# Shaping a minibinder for Mini-ribonuclease 3

The target is Mini-ribonuclease 3 from Clostridiaceae.

Target sequence: MLDNLLFKELNQKEARLLNPLQLALIGDGVYEVFIRNYILFENRGLSAHKLHVKAITYVKAHAQSQIMKALEELLTEDETYIYKRGRNAKSGTVPKNADVVEYRTATGFEALIGYLYLTNQKERLSEILLKTIEVKE

Starting binder: MSIKEKLREWLAEEFSIEDMMALYLIFKNDLEEFEYEVKGVLEEFLEENGGNVSKEELKELAKVFVEEAEEKYYKNQ

This is the structural model for those sequences.
Amino acid sequence: MLDNLLFKELNQKEARLLNPLQLALIGDGVYEVFIRNYILFENRGLSAHKLHVKAITYVKAHAQSQIMKALEELLTEDETYIYKRGRNAKSGTVPKNADVVEYRTATGFEALIGYLYLTNQKERLSEILLKTIEVKE
Amino acid sequence: MSIKEKLREWLAEEFSIEDMMALYLIFKNDLEEFEYEVKGVLEEFLEENGGNVSKEELKELAKVFVEEAEEKYYKNQ
Repeated sequence: MLDNLLFKELNQKEARLLNPLQLALIGDGVYEVFIRNYILFENRGLSAHKLHVKAITYVKAHAQSQIMKALEELLTEDETYIYKRGRNAKSGTVPKNADVVEYRTATGFEALIGYLYLTNQKERLSEILLKTIEVKE
Repeated sequence: MSIKEKLREWLAEEFSIEDMMALYLIFKNDLEEFEYEVKGVLEEFLEENGGNVSKEELKELAKVFVEEAEEKYYKNQ
């Protein structure tokens, strides 16, 4: 239903059949909302421009790749499969100034977040997202 | 105090050392992208401090911003 599209659930079989870049696209949005909320609630006096700049330190590929290095040992087999599909997916052009390994690792991280979101694994998603804050800090 | 000195003080108040180090690492090889991303906060800074909001001034202040980020990175690694 279009009315519930924001919270529409896929079963795990359906989600595993999605293109990992589709998962990463969703995960990019989910992670950014989480990070922006985190920063906003920690610093309610911040202007939108300062919120934007502070969020960059979490959401850019370099930051995501560093976070993912710390998370790899904590992933289940299912989560590792999704992460590796995203990391190994053929994408278009990697940004000119980007580290290719960092970019692909960040894509795997986002695919993992997208997978947990779309399959409505709320407790696990929350656990992983909170860990990203602990690792970054 | 000069506008650049005011900016350096403002940056120290508004961004943690960790924020500044991360910004340097992310943008050290793409100053044009950095300038684009920090344009809004620099415009706010200039408006609050009576500075001239121009393309040239924003470029100059973005350079100061990344220089401060670089200093924080090398002093704290």

All structures and binding effects here are computed predictions that experiments would have to confirm.

## 1. Positions 14, 22, 23 and 41

The first variant gives the binder arginine in place of Glu14, leucine in place of Ala22, phenylalanine in place of Leu23 and tyrosine in place of Val41. Predicted affinity falls sharply, and the starting design remains the template. No reliable bound structure emerges, but Glu14 forms a salt bridge with target Lys50, which arginine would probably repel.

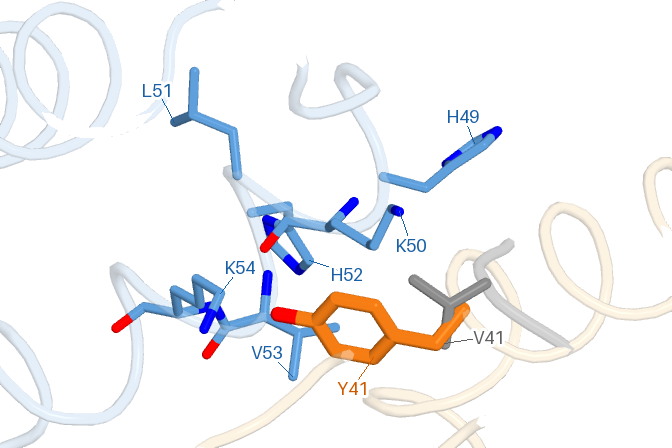
Tyrosine (orange) in place of Val41 (gray), laid onto the template's pose near target His49, Lys50 and Val53 (blue). Dashes in these pictures mark polar contacts in a single prediction; the text follows the consensus of the predictions, so the two can differ.

## 2. Positions 16, 27 and 41

Alanine in place of Ser16, tyrosine in place of Phe27 and glutamate in place of Val41 make a much poorer predicted binder. Its placement is uncertain. The template's Val41 rests against target His49, Lys50 and Val53, where partly burying a charge could be costly.

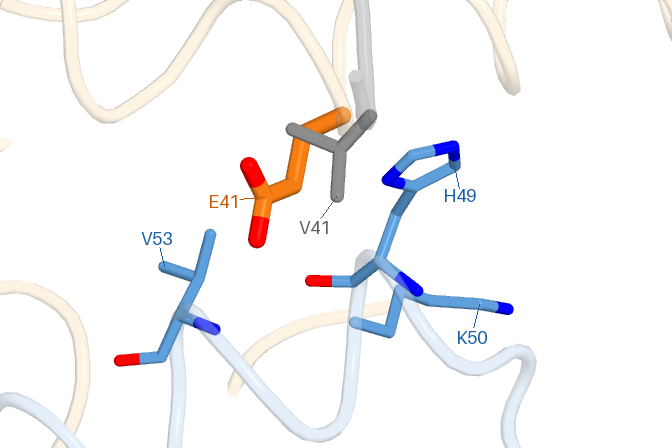
Glutamate in place of Val41, overlaid on the template beside target His49, Lys50 and Val53.

## 3. Positions 10, 14 and 25

Arginine in place of Trp10, glutamine in place of Glu14 and phenylalanine in place of Leu25 are expected to hurt badly. Trp10 and Glu14, on the binder's first helix, both meet target Lys50. The new complex is unresolved, but adding positive charge while removing an acid plausibly disfavors that lysine.

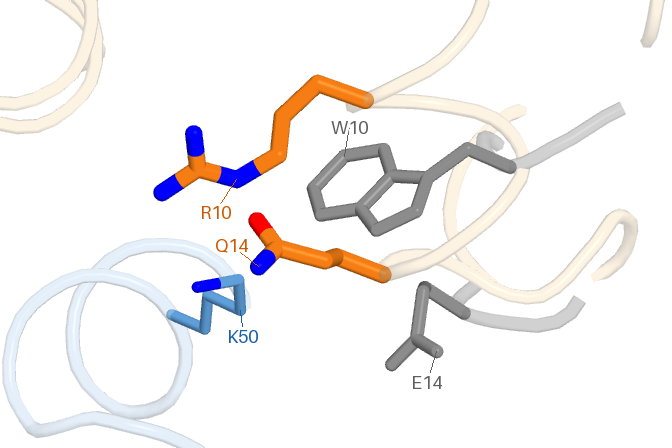
Arginine in place of Trp10 and glutamine in place of Glu14, with target Lys50.

## 4. Positions 14, 15, 25 and 37

Leucine in place of Glu14, methionine in place of Phe15, isoleucine in place of Leu25 and arginine in place of Glu37 bring a large predicted loss. The variant docks unconvincingly, perhaps because it loses the acids that pair with target Lys50 and Lys60.

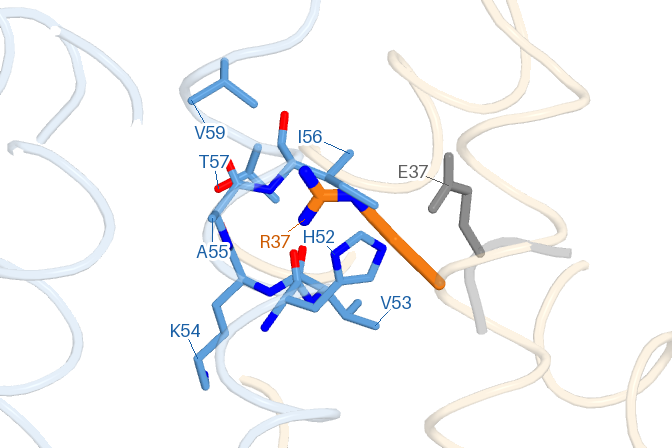
Arginine in place of Glu37, overlaid on the template near target His52 and Ile56.

## 5. Position 22

With methionine in place of Ala22, predicted affinity rises. On the binder's second helix, alanine reaches only target Thr57, while the longer, flexible methionine also reaches His62 and Ala63. The added packing seems to outweigh binder Ile26 losing touch with His62. This variant becomes the template.

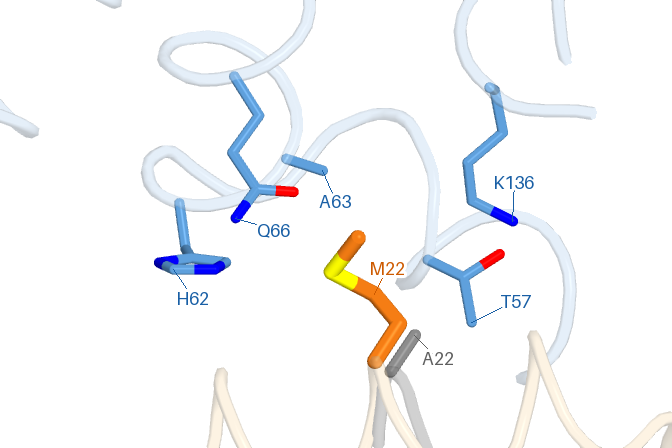
Methionine in place of Ala22, with target Thr57, His62 and Ala63.

## 6. Positions 27, 53, 65 and 66

Tyrosine in place of Phe27, leucine in place of the binder's Val53, tryptophan in place of Phe65 and leucine in place of Val66 are expected to help. Tyr27 still meets target Ile56, and the larger Trp65 newly reaches target Val53 from the fourth helix. Neither leucine makes lasting target contact. Trp65 is a plausible contributor, though it is not tested alone. All four mutations carry forward.

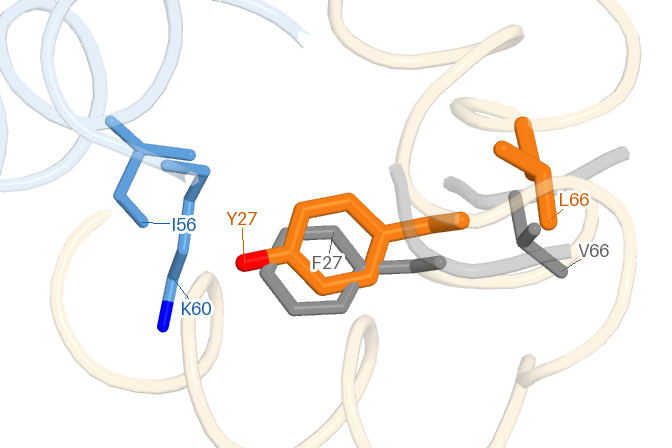
Tyrosine in place of Phe27 and leucine in place of Val66, with target Ile56 and Lys60.

## 7. Position 26

Leucine in place of Ile26 makes a far poorer predicted binder. Both side chains lie against target Ile56 and Lys60, so the contacts do not explain the drop. Isoleucine branches closer to the backbone, and that shape may fit better.

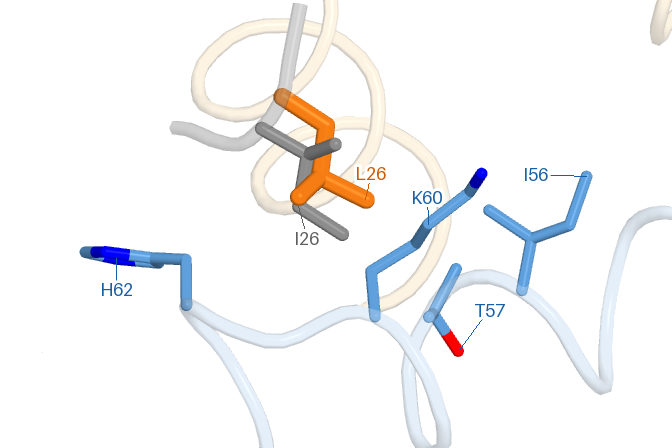
Leucine in place of Ile26, with target Ile56 and Lys60.

## 8. Positions 16, 25, 33 and 44

Glutamate in place of Ser16, lysine in place of Leu25, glutamine in place of Glu33 and aspartate in place of Glu44 cause a steep predicted loss. The salt bridge to target Lys60 disappears, Lys25 only grazes target His62, and Asp44 hydrogen-bonds to target His49 instead of Ser47. Binder Val41 also leaves target Val53. A new backbone hydrogen bond from binder Gly40 to His49 apparently cannot compensate.

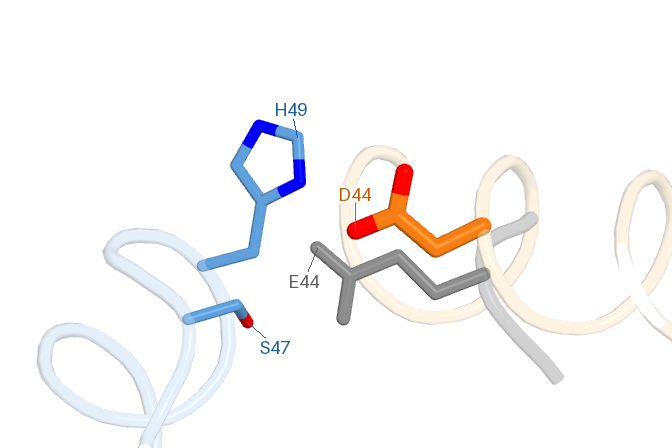
Aspartate in place of Glu44, with target Ser47 and His49.

## 9. Positions 22, 37 and 44

With tryptophan in place of Met22, glycine in place of Glu37 and histidine in place of Glu44, predicted affinity falls steeply. No dependable complex results. Tryptophan may crowd the space around target Thr57, while glycine gives up the side chain bonded to target His52 and could loosen the binder's third helix.

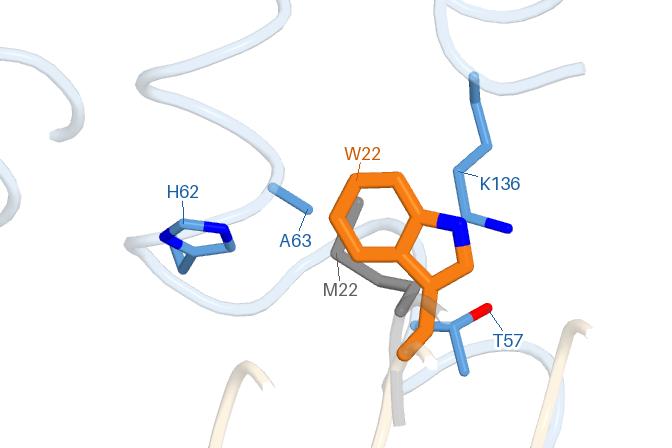
Tryptophan in place of Met22, with target Thr57, His62 and Ala63.

## 10. Positions 15, 25, 38 and 44

Methionine in place of Phe15, phenylalanine in place of Leu25, isoleucine in place of Val38 and lysine in place of Glu44 are expected to hurt greatly. Binder Phe15 and Val38 both touch target Val53, so even hydrophobic replacements might disturb the fit, though the new geometry is too uncertain to tell.

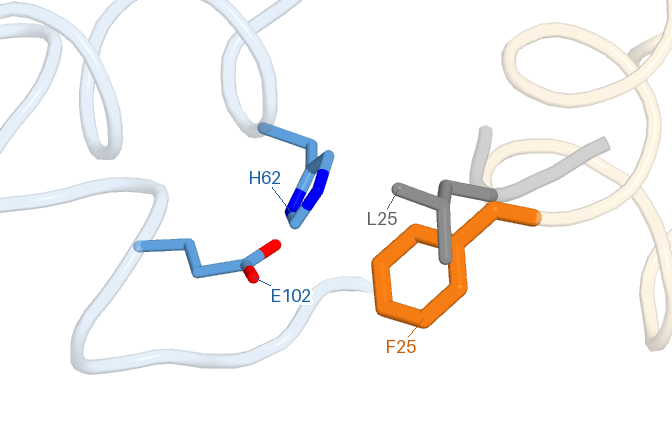
Phenylalanine in place of Leu25, with target His62 and Glu102.

## 11. Positions 14, 26 and 44

Leucine in place of each of Glu14, Ile26 and Glu44 yields a much poorer predicted binder, with no clear docking arrangement. Leucine cannot reproduce the glutamates' polar bonds to target Lys50 and Ser47, and the mutation at position 26 is already unfavorable alone.

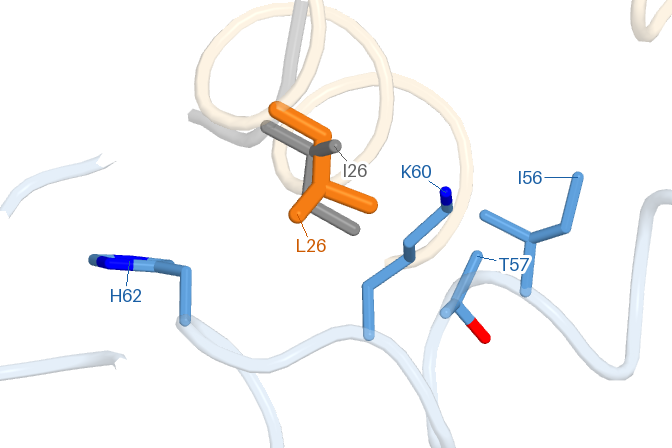
Leucine in place of Ile26, near target Ile56, Thr57, Lys60 and His62.

## 12. Positions 22, 41 and 70

Glutamate in place of Met22, serine in place of Val41 and tyrosine in place of Glu70 produce a large predicted loss. Glu22 keeps target Thr57 but misses His62 and Ala63, and binder Leu25 also leaves His62. Ser41 trades packing for a hydrogen bond to the backbone of target His49, while position 70 stays off the interface. Lost packing probably dominates, although binder Asp30 gains a hydrogen bond to target Asn97.

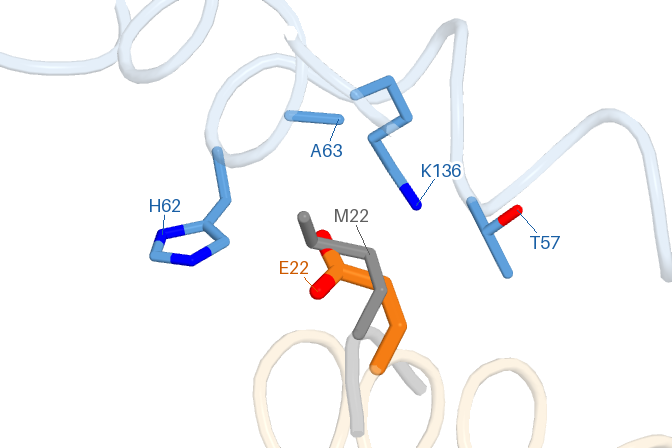
Glutamate in place of Met22, with target Thr57, His62 and Ala63.

## 13. Positions 14, 19, 27 and 44

With serine in place of both Glu14 and Asp19, methionine in place of Tyr27 and tyrosine in place of Glu44, predicted affinity falls far. The binder cannot be placed reliably, possibly because it lacks the acids that bridge to target Lys50, Lys54 and Lys136.

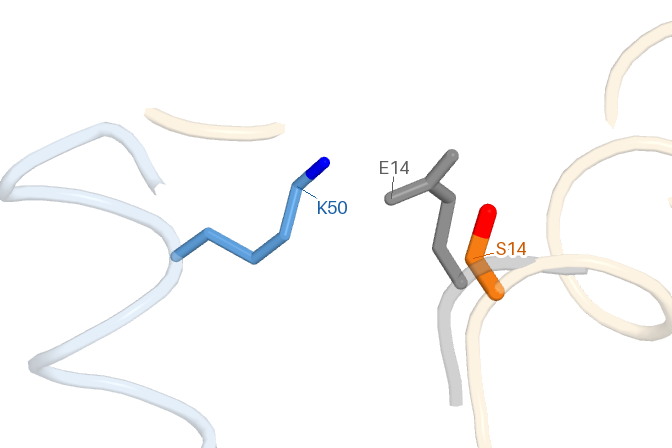
Serine in place of Glu14, overlaid on the template beside target Lys50.

## 14. Positions 15, 19, 22 and 44

Methionine in place of Phe15, isoleucine in place of Asp19, leucine in place of Met22 and proline in place of Glu44 are expected to hurt severely. The new contacts are unclear, but isoleucine cannot form salt bridges with target Lys54 and Lys136, and proline may distort the binder's third helix.

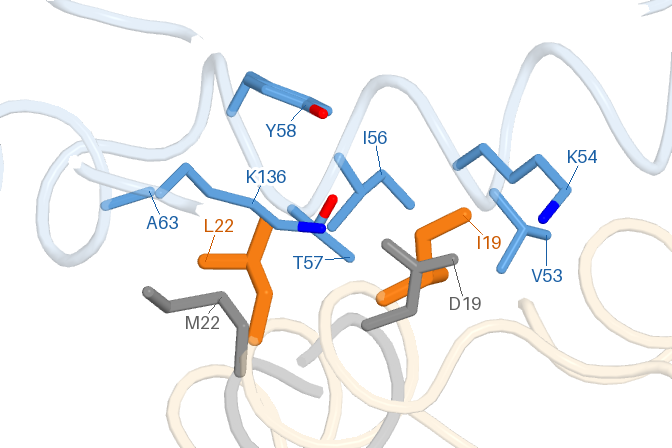
Leucine in place of Met22 and isoleucine in place of Asp19, overlaid on the template near target Lys54, Thr57 and Lys136.

## 15. Positions 14, 27, 41 and 44

Lysine in place of Glu14, phenylalanine in place of Tyr27, leucine in place of Val41 and glutamine in place of Glu44 make a far poorer predicted binder. Its modelled complex is doubtful. Lys14 would put like charge beside target Lys50, and Leu41 might fit awkwardly against target His49 and Val53.

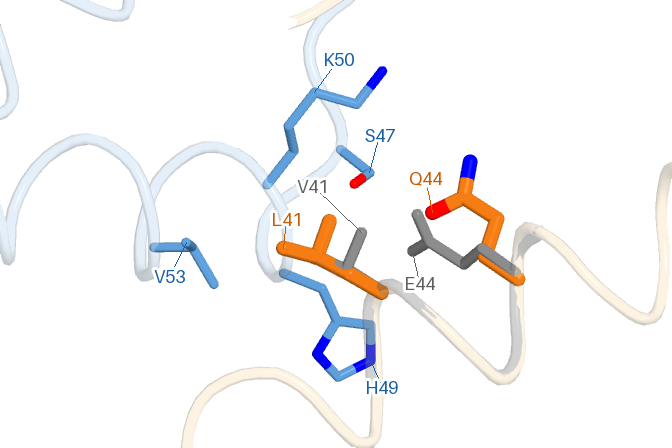
Leucine in place of Val41 and glutamine in place of Glu44, overlaid on the template near target Ser47, His49 and Val53.

## 16. Positions 21, 53 and 75

Lysine in place of Met21, phenylalanine in place of Leu53 and glutamate in place of Lys75 give a predicted gain. None of these binder positions touches the target consistently, before or after, so the contacts offer no explanation. An effect on the binder's own fold is possible. All three mutations join the template.

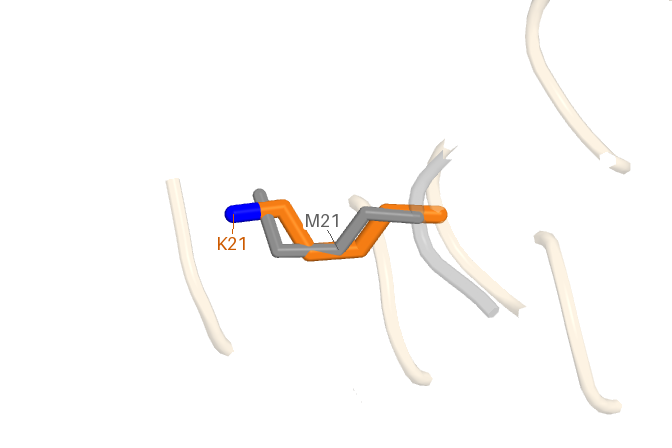
Lysine in place of Met21, with no target residue close enough to show.

## 17. Positions 19, 22, 23 and 37

With leucine in place of Asp19, lysine in place of Met22, phenylalanine in place of Leu23 and arginine in place of Glu37, predicted affinity falls sharply. No trustworthy bound arrangement appears. Losing Asp19's salt bridges to target Lys54 and Lys136 while adding positive charge probably suits this lysine-rich surface poorly.

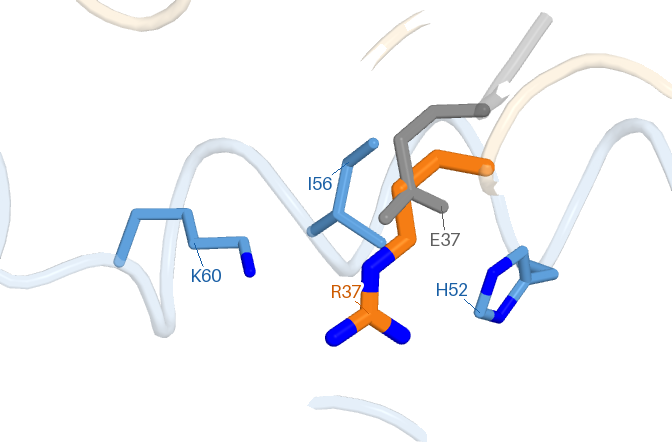
Arginine in place of Glu37, with target His52, Ile56 and Lys60.

## 18. Positions 14, 15, 30 and 33

Lysine in place of Glu14, leucine in place of Phe15, glycine in place of Asp30 and tyrosine in place of Glu33 bring a heavy predicted loss. With the docking uncertain, possible causes include reversed charge beside target Lys50, the missing ring against target Val53 and Lys54, and removal of the loop aspartate bonded to target Asn97.

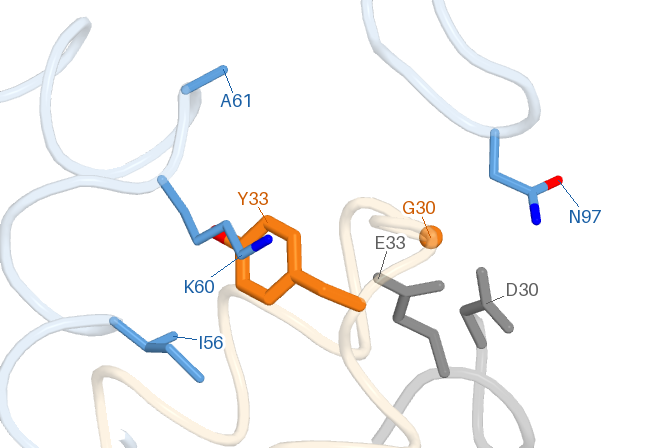
Tyrosine in place of Glu33 and glycine in place of Asp30, overlaid on the template near target Lys60 and Asn97.

## 19. Positions 18, 41 and 44

Aspartate in place of both Glu18 and Glu44, with alanine in place of Val41, is expected to hurt. Asp18 only brushes the target. Ala41 keeps target His49 but loses Lys50 and Val53. Asp44 retains target Ser47, and both it and the backbone of binder Gly40 gain hydrogen bonds to His49. These seemingly fail to repay the lost packing, and the template stands.

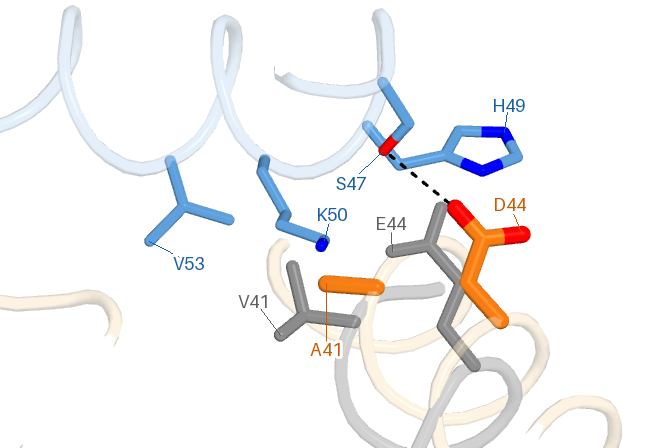
Aspartate in place of Glu44 and alanine in place of Val41, with target Ser47, His49, Lys50 and Val53.

## What the target wants

The best design is variant 16, which also carries the mutations kept from variants 5 and 6. It is a far better predicted binder than the start, with a confidently modelled interface.

Final binder: MSIKEKLREWLAEEFSIEDMKMLYLIYKNDLEEFEYEVKGVLEEFLEENGGNFSKEELKELAKVWLEEAEEKYYENQ

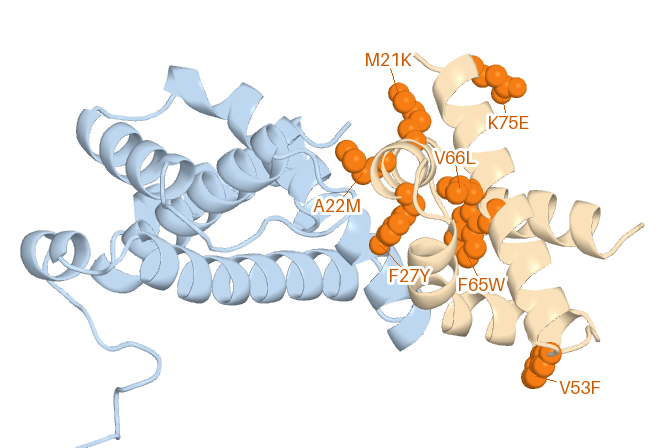
The final complex, with the target pale blue, the binder pale orange and side chains that differ from the start as orange spheres.

The predictions favor a hydrophobic center over target Val53, Ile56 and Thr57, supplied by binder Phe15, Leu23, Ile26, Tyr27, Val38, Val41 and Trp65. Binder Met22 and Leu25 extend it to target His62, and Trp10 lies against target Lys50. The clearest evidence, from single mutations, favors methionine over alanine at position 22 and isoleucine over leucine at 26.

Around that center, they favor acidic binder residues: Glu14 for target Lys50, Asp19 for Lys54 and Lys136, and Asp30, Glu37 and Glu44 for hydrogen bonds to Asn97, His52 and Ser47, respectively. They argue against removing or reversing these charges, resizing Val41, or putting glycine or proline in the third helix, although these warnings all rest on variants with several mutations at once.